# Reading a Binder Interface, One Mutation at a Time

The target is an HTH marR-type domain-containing protein from Marinicaulis.

Target sequence: MLRRSNAGRAARARGMKQTDMTEKVKPLSSLGSDIQLLISILKCSSLITIPMEGEVSEPNDLTRHEMKVLVCLSGEGTLTGQEISQLMSMPAMNVSRALSNLHERGWLELVDDAGNRRRRPFRISAKGWRQYNAMLPEFRSVAERLFALLNKKDRRELQRLVNLLNDQLDNWAELADAEAKKKG

Starting binder: SFEQAFLSFMAEVKPLVEKAAKAGDTEKYRQYLYAYNILKDFYRNNYTQPYDEKIEAKRRRRDGGRR

Folding the sequences together gives this model.
């Protein structure tokens, strides 16, 4: 009835593991595990941009930099281009162009900063908020599909791990300084 | 800058691809090429802005058609 005993069934399972043997040839093993993880994170970052650009940004006639500026202002409220450049790690020219284009479209408005005319803070205008909120369903749709294979537990753990990395990256100069002092 | 550090890292990985190719080490060649292509894609997406250029080109054609 069972044609081969349980040993035969185990051999079949190893046959499926033989399909997995191409997975056992780790594509990055020669670079070490930390670099393997880094490359995987960079790949994930690049792949995420595809549906964001194709389904959210492009249908709304937005560049990636314009989308980044909108997201930043949506969370921070009112910021200058210099502040956005620092917060988002964006080159100042790219921020300036994005602000100019969004302002020309009427999505941003300048805020009078109590007599400091050299400071040019921007915020999202009423029109900009209507447009931003109108694209949130597409944004939500992309995010739901990206994380569809992750259950609640995995999503919480991923969020925790990403937060740890962000905390470490925020302290990057302090970590590098500590290492230099240890060797010096 | 972070961009310069990233370019330096890419410059360190590229010779590994070439060395593995010359040695006939197919496994290392595939591993290093995979890593290098991911680095290139990340650099292109974050520092050369081909998507933004596409959107801006569409805007110019739209404006130019009104003249």
């Amino acid at each position: 009835m069972l044609r081969r005993s349980n040993a035969g069934r185990a051999a079949r399972a190893r046959g499926m593991k033989q399909t997995d043997m191409t997975e056992k040839v780790k594509p990055l093993s020669s670079l070490g595990s930390d670099i393997q993880l880094l490359i995987s994170i960079l790949k994930c970052s690049s792949l995420i941009t595809i549906p964001m650009e194709g389904e959210v940004s492009e249908p709304n006639d937005l560049t990636r930099h314009e989308m980044k500026v909108l997201v930043c202002l949506s969370g921070e409220g009112t910021l200058t281009g210099q502040e956005i450049s620092q917060l988002m790690s964006m080159p100042a020219m790219n921020v300036s162009r994005a602000l100019s284009n969004l302002h020309e479209r009427g999505w941003l408005e300048l805020v009078d900063d109590a007599g400091n005319r050299r400071r040019r803070p921007f915020r999202i205008s009423a029109k900009g908020w209507r447009q931003y909120n109108a694209m949130l369903p597409e944004f939500r749709s992309v995010a739901e599909r990206l994380f569809a294979l992750l259950n609640k537990k995995d999503r919480r753990e991923l969020q925790r791990l990403v937060n740890l990395l962000n905390d470490q990256l925020d302290n990057w100069a302090e970590l590098a300084d500590a290492e230099a002092k240890k060797k010096g | 800058s972070f961009e310069q550090a990233f370019l330096s890292f890419m410059a360190e990985v590229k010779p590994l691809v070439e060395k593995a190719a010359k040695a006939g080490d197919t496994e290392k060649y595939r591993q290093y090429l995979y890593a290098y292509n991911i680095l290139k894609d990340f650099y292109r997406n974050n520092y050369t802005q081909p998507y933004d250029e596409k959107i801006e080109a569409k805007r110019r054609r739209r404006d130019g058609g009104r003249r």

Everything below, structures and outcomes alike, was computed; no laboratory measurement was used, and whether any of these designs really binds is unknown.

## L16V, A35R and D52S

Should I expect L16V, A35R and D52S together to boost binding?

Prediction: No, expect a steep decline. The starting design stays the incumbent.

Leu16, on helix 1, has only a marginal contact with the target's Leu31. Ala35, on helix 2, rests against the target's Ile39. Asp52, on helix 3, hydrogen-bonds to the target's His65 and to the backbone of Arg64 and His65. The model finds no dependable placement for the variant, so its new contacts can't be read. One likely problem is arginine's charge beside greasy Ile39, but the three mutations can't be separated.

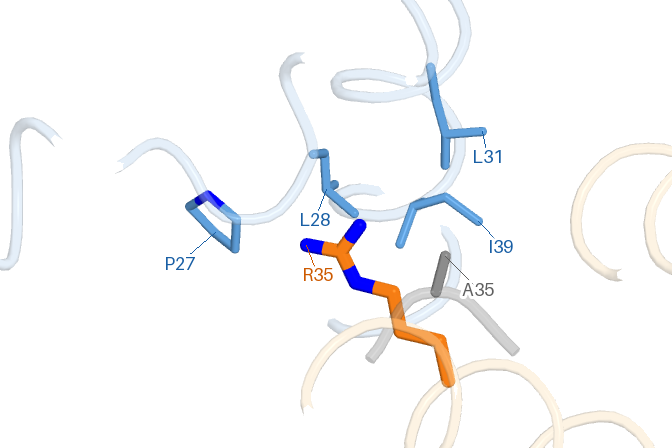
A35R, modelled onto the earlier design's pose, with the old side chain in gray, the new one in orange and target residues including Leu28, Leu31 and Ile39 in blue. Only one of the repeated predictions is pictured each time, with dashes for its possible hydrogen bonds; a bond that most other predictions lack is treated as absent in the text.

## N45I

True or false: N45I would boost the binder's affinity for the target.

Prediction: True, affinity goes up. N45I is carried forward in the new incumbent.

Residue 45 sits on helix 2. As asparagine, its only contact is a hydrogen bond from its own backbone to the target's Arg64. Isoleucine keeps that bond and adds side-chain contact with the target's Ser46, while Phe9 of the binder loses its contact with the target's Ile35. Since the backbone does the hydrogen bonding, the polar side chain was probably expendable, and a greasy one can add contact.

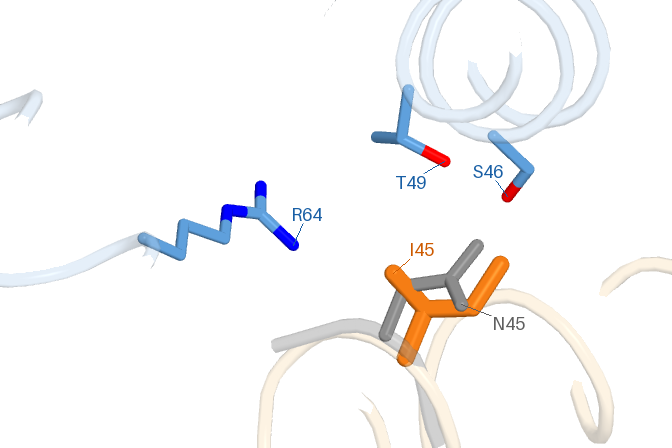
N45I beside the target's Ser46, Thr49 and Arg64.

## Q49D

Assuming the Q49D variant were built, would it beat the incumbent at binding the target?

Prediction: Probably not; they'd be even. The incumbent stays.

Residue 49 lies in the loop between helices 2 and 3. Gln49 rests on the target's His65; Asp49 instead forms a salt bridge with the target's Arg64, a natural match of opposite charges. But the binder also settles differently, and Gln31 loses its hydrogen bonds to the target's Ser29 and Ser30. The gain and the losses may roughly cancel.

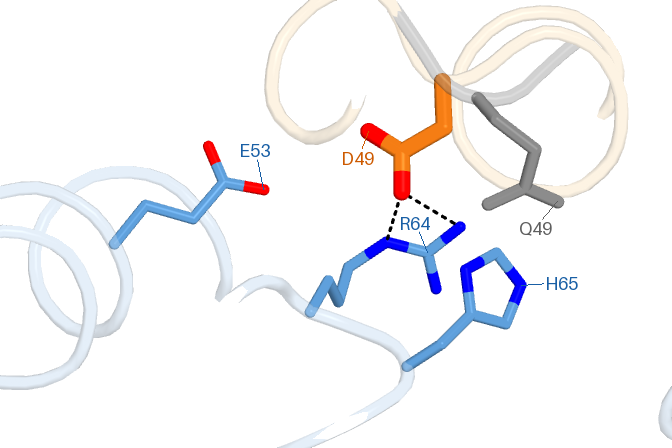
Q49D with the target's Glu53, Arg64 and His65.

## I55M

Should I expect I55M to boost binding?

Prediction: No, expect no change. The incumbent stays.

Ile55, on helix 3, touches the target's Glu58 and Thr63. Met55 keeps Glu58 and trades Thr63 for Asp61. Both side chains are greasy and similar in size, so an even result is unsurprising.

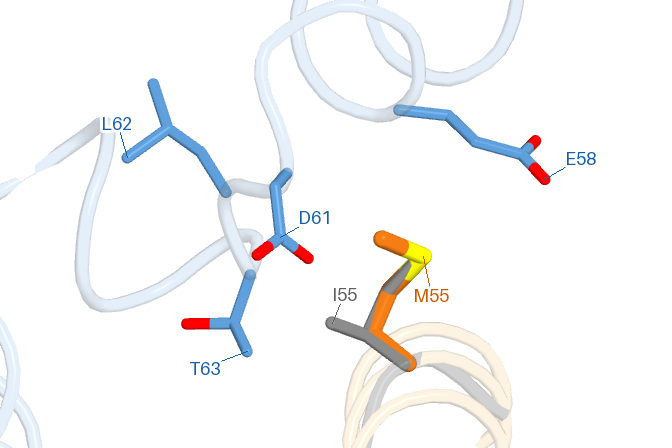
I55M with the target's Glu58, Asp61, Leu62 and Thr63.

## A35F

True or false: A35F would boost the binder's affinity for the target.

Prediction: False; affinity drops sharply. The incumbent keeps Ala35.

On helix 2, Phe35 still meets the target's Ile39 and even gains Ile35. Elsewhere, though, the binder's Phe6 loses the target's Leu42, Gln31 loses a hydrogen bond to the backbone of Ser29, and Tyr32 loses Ser30. The likely reading is that the ring is too big for this spot, and its extra contact costs several others.

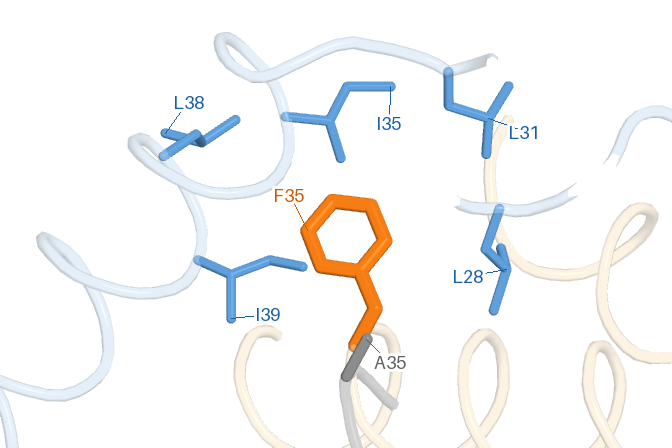
A35F with target residues including Leu31, Ile35 and Ile39.

## K19E, Q31D and I38V

Assuming the K19E, Q31D and I38V variant were built, would it beat the incumbent at binding the target?

Prediction: Most likely, yes. All three mutations are carried forward.

Residue 19, on helix 1, has no steady target contact before or after. On helix 2, Asp31 keeps the hydrogen bonds Gln31 made to the target's Ser29 and Ser30, swapping contact with Pro27 for contact with Ser30. Val38 touches the same target residues as Ile38: Ile39, Leu42 and Lys43. Nearby, the binder's Tyr34 gives up a hydrogen bond to Lys43 and gains contact with Ile39. These modest changes don't clearly explain the gain, and the credit can't be divided.

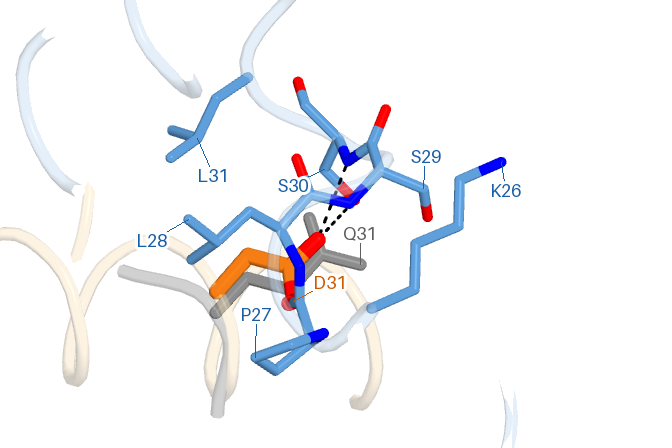
Q31D with target residues including Leu28, Ser29 and Ser30.

## Y51W, D52E and K54R

Should I expect Y51W, D52E and K54R together to boost binding?

Prediction: No, expect a steep decline. The incumbent stays.

All three sit on helix 3. Tyr51 touches the target's Glu53, Ser57, Glu58 and Thr63, and hydrogen-bonds to the backbone of Glu58 and Leu62. Trp51 loses those bonds, keeping Glu53 and gaining Arg64. Glu52 still reaches Thr63 and His65 but loses its contacts with Arg64. Arg54 preserves lysine's salt bridge with Glu58. Losing tyrosine's hydrogen bonds probably hurts, though the longer acid at 52 may share the blame.

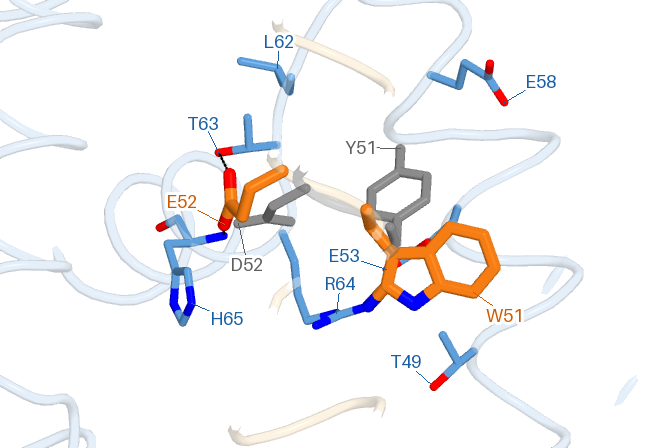
Y51W and D52E with target residues including Glu53, Glu58, Arg64 and His65.

## I55M on the updated incumbent

True or false: I55M, now made alongside Glu19, Asp31 and Val38, would boost the binder's affinity for the target.

Prediction: False; affinity stays level. The incumbent keeps Ile55.

The exchange on helix 3 is the same as before: the target's Glu58 is kept, and Thr63 gives way to Asp61. The backbone of Ile45 also hydrogen-bonds to the target's Arg64 in this model. One greasy side chain again seems to do the job of the other.

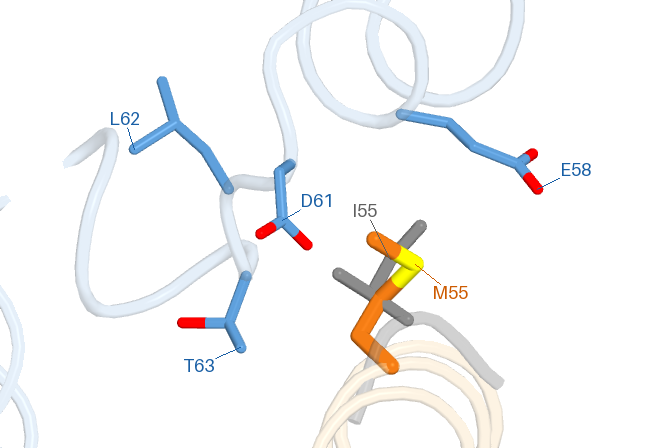
I55M in the updated binder, with the target's Glu58, Asp61, Leu62 and Thr63.

## D31Q, V38I and K54P

Assuming the D31Q, V38I and K54P variant were built, would it beat the incumbent at binding the target?

Prediction: Probably not; it would fall far short. The incumbent stays.

The first two mutations restore residues that an earlier incumbent carried on helix 2. The third removes Lys54, which forms a salt bridge with the target's Glu58 from helix 3. The variant has no trustworthy modelled placement. Proline is the main suspect, since it disrupts helices and carries no charge, but no variant tests it alone.

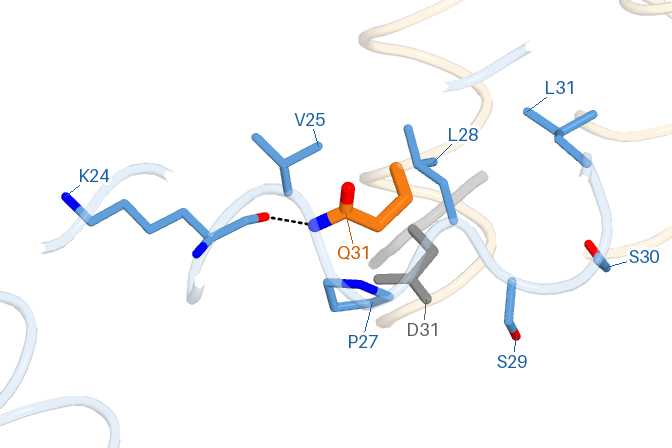
D31Q with target residues including Leu28, Ser29 and Ser30.

## Y32R, Y51F and R59Y

Should I expect Y32R, Y51F and R59Y together to boost binding?

Prediction: No, expect a steep decline. The incumbent stays.

Tyr32, on helix 2, leans on the target's Leu31. On helix 3, Tyr51 combines broad contact with hydrogen bonds to the backbone of Glu58 and Leu62, while Arg59 forms salt bridges with the target's Asp61 and Glu66. The model can't place this variant reliably. Phenylalanine lacks the hydroxyl needed for Tyr51's bonds, and tyrosine lacks Arg59's charge; either loss could matter, and they can't be told apart.

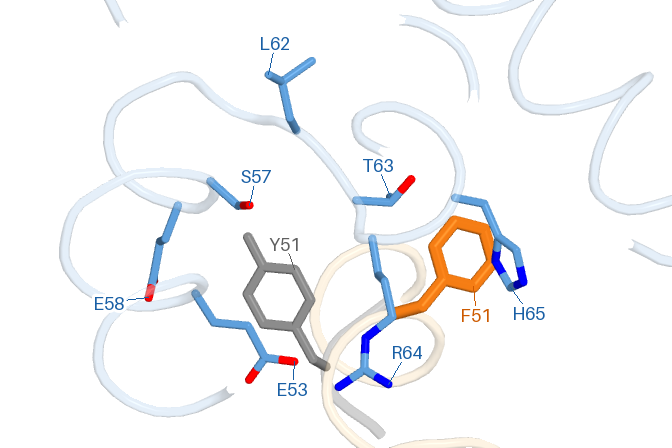
Y51F, modelled onto the earlier design's pose, with target residues including Glu58, Leu62 and Arg64.

## D31M, A35V and R62M

True or false: D31M, A35V and R62M together would boost the binder's affinity for the target.

Prediction: False; affinity goes down. The incumbent stays.

On helix 2, Met31 touches the target's Ser30 and Leu31 but loses every hydrogen bond Asp31 made to Ser29 and Ser30. Val35 still meets Ile39. On helix 3, Arg62 had a salt bridge with the target's Asp61, and Met62 has no steady contact. Methionine can replace neither the hydrogen bonds nor the charge pair, which plausibly accounts for the drop.

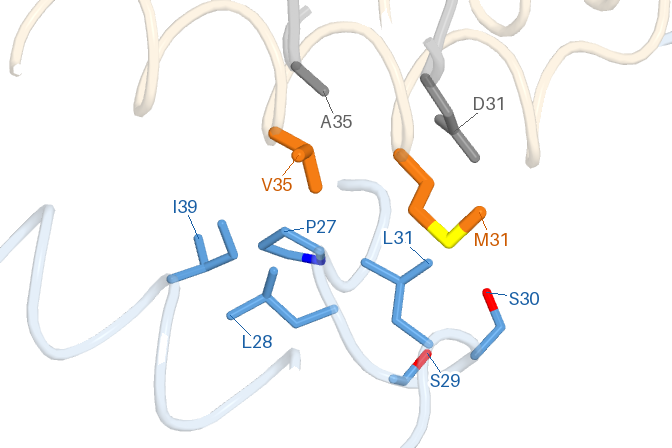
D31M and A35V with target residues including Ser29, Ser30, Leu31 and Ile39.

## Q49D on the updated incumbent

Assuming Q49D were built into the current incumbent, would it win at binding the target?

Prediction: Probably not; they'd be even. The incumbent keeps Gln49.

In this background, the loop's Gln49 both touches and hydrogen-bonds to the target's His65. Asp49 stays against His65 and exchanges the hydrogen bond for a salt bridge with Arg64. One polar interaction replaces another, which fits a level result.

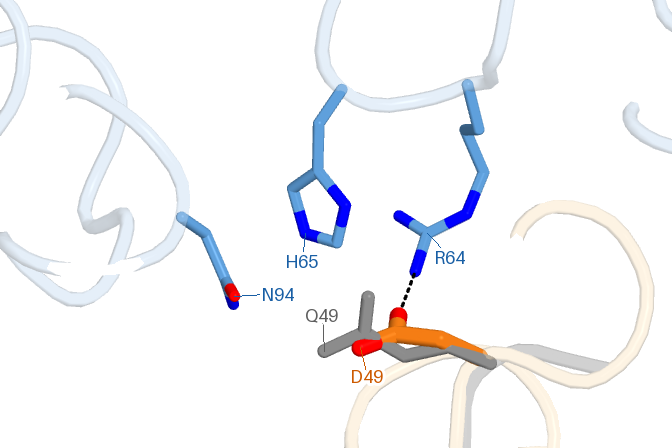
Q49D in the updated binder, with the target's Arg64, His65 and Asn94.

## T48M, Q49D and I55M

Should I expect T48M, Q49D and I55M together to boost binding?

Prediction: Yes, a boost is likely. All three mutations are carried forward.

Asp49 brings its salt bridge with the target's Arg64, and Met55 its contacts with Glu58 and Asp61. Each of those mutations came out level alone in this same background. The newcomer, T48M, at the end of helix 2, has no steady target contact before or after. The gain may come from Met48 or from the combination; the contacts don't settle it.

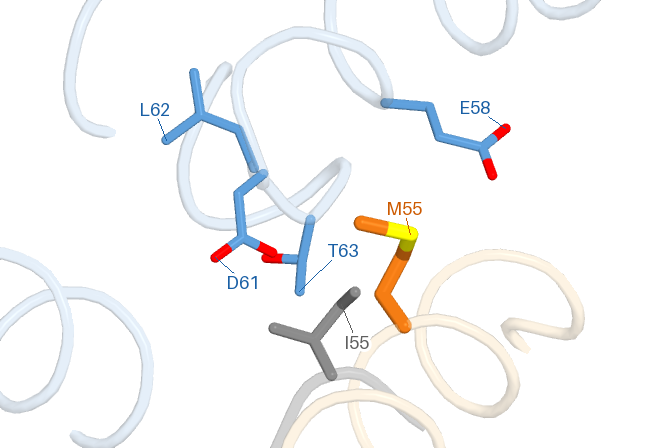
I55M, from the triple variant, with the target's Glu58, Asp61, Leu62 and Thr63.

## G24V, E27N and Y51V

True or false: G24V, E27N and Y51V together would boost the binder's affinity for the target.

Prediction: False; affinity drops sharply. The incumbent stays.

Residue 24, in the loop after helix 1, has no steady target contact either way. On helix 2, Asn27 loses Glu27's hydrogen bond to the target's Ser29. On helix 3, Val51 only grazes Glu53 and Glu58, where Tyr51 had wide contact and two backbone hydrogen bonds. New contacts from the binder's Asn46 to Lys68 and Tyr47 to Pro91 don't make up for it. Valine has neither ring nor hydroxyl, a probable cause, though not an isolated one.

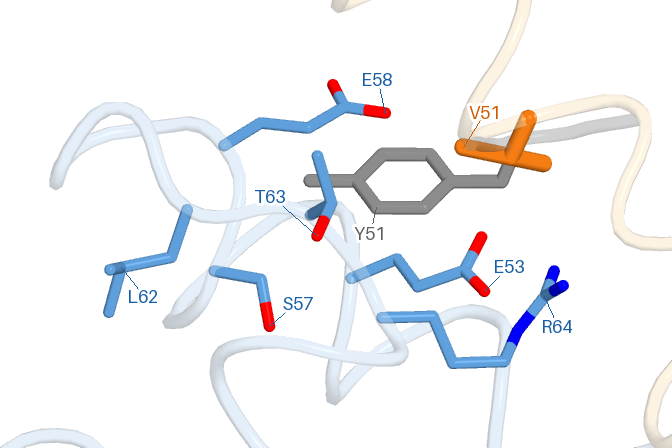
Y51V with target residues including Glu53, Glu58, Leu62 and Arg64.

## Y29L, D49E and D52P

Assuming the Y29L, D49E and D52P variant were built, would it beat the incumbent at binding the target?

Prediction: Probably not; it would fall far short. The incumbent stays.

Residue 29, on helix 2, has no steady target contact in either form. In the loop, Glu49 loses the salt bridge with the target's Arg64, leaving a hydrogen bond from its backbone to His65. On helix 3, Pro52 keeps only Thr63, and the binder shifts, costing Tyr51 several contacts. Proline's side chain can't make the hydrogen bonds Asp52 made, a likely part of the loss.

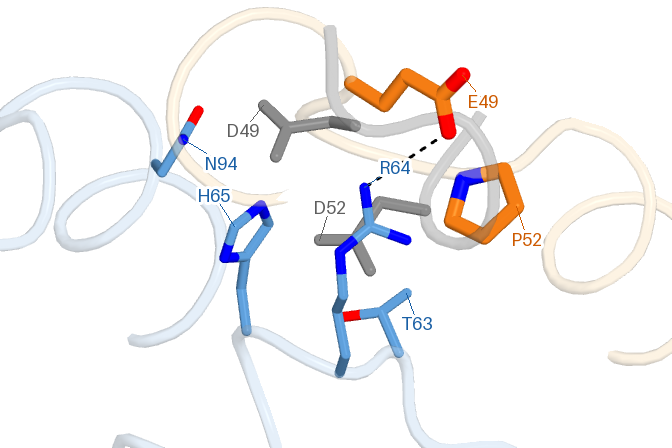
D52P and D49E with the target's Thr63, Arg64, His65 and Asn94.

## D31A, N37S and D52A

Should I expect D31A, N37S and D52A together to boost binding?

Prediction: No, expect a steep decline. The incumbent stays.

Residue 37, on helix 2, has no steady target contact before or after. Ala31 touches only the target's Pro27, and Ala52 only Thr63. The binder also moves, and Glu27 loses its hydrogen bond to Ser29. Alanine's side chain can't hydrogen-bond, so two polar anchors vanish at once, which probably drives the fall.

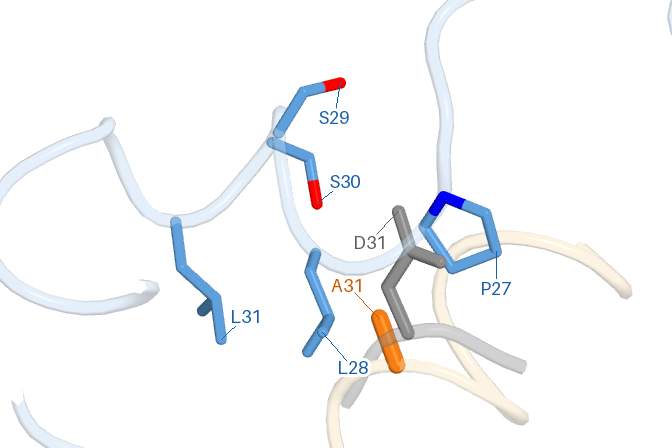
D31A with target residues including Pro27, Ser29 and Ser30.

## V38M, N46Q and Y51K

True or false: V38M, N46Q and Y51K together would boost the binder's affinity for the target.

Prediction: False; affinity drops sharply. The incumbent stays.

On helix 2, Val38 lies against the target's Ile39, Leu42 and Lys43, while Asn46 has only a slight contact with Arg64. On helix 3, Tyr51 has its usual broad contact and backbone hydrogen bonds. No reliable placement emerges for the variant. Lysine has no aromatic ring to replace tyrosine's, a plausible weakness, but the other two mutations may contribute.

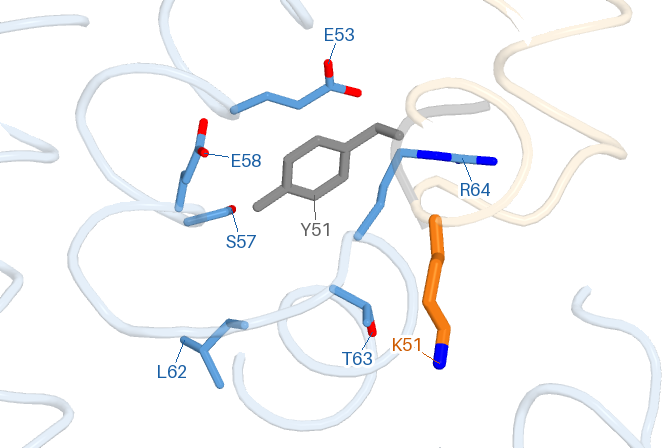
Y51K, modelled onto the earlier design's pose, with target residues including Glu53, Glu58 and Arg64.

## The final design

The overall best is the variant that added T48M, Q49D and I55M to N45I, K19E, Q31D and I38V. It is predicted to bind far better than the starting design.

Final binder: SFEQAFLSFMAEVKPLVEEAAKAGDTEKYRDYLYAYNVLKDFYRINYMDPYDEKMEAKRRRRDGGRR

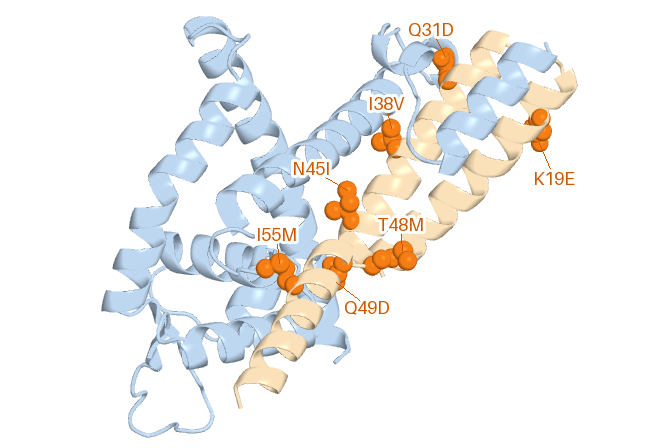
The whole final complex, with the target in pale blue, the binder in pale orange and the side chains that differ from the start as orange spheres.

## What this target wants from a binder

The predictions favor a greasy strip on helix 2, facing the target's Ile39 and Leu42. Position 35 wants to stay small: phenylalanine alone brings a large predicted loss, and arginine and valine appear only in losing combinations. Valine or isoleucine serves at 38, and isoleucine at 45 is the one single mutation with a predicted gain of its own.

At the end of the strip, position 31 wants a side chain that hydrogen-bonds to the target's Ser29 and Ser30. Aspartate is in the best design, though its credit is shared; methionine and alanine lose those bonds, in variants that carry other changes too.

Helix 3 appears to depend on Tyr51 and Asp52. Tryptophan, phenylalanine, valine and lysine at 51, and serine, glutamate, proline and alanine at 52, all sit in variants with large predicted losses. None was tested alone, so this is a strong hint rather than proof. Tyrosine offers a ring plus a hydroxyl; aspartate offers a short, acidic hydrogen-bonding group.

Around them, positive side chains at 54, 58, 59 and 62 suit the target's acidic Glu58, Asp61 and Glu66, while an acid at 49 can pair with Arg64. Positions 49 and 55 tolerate change: Q49D and I55M are each level alone. What to avoid, on these predictions, is bulk at 35, loss of hydrogen bonding at 31, and, more tentatively, proline within helix 3.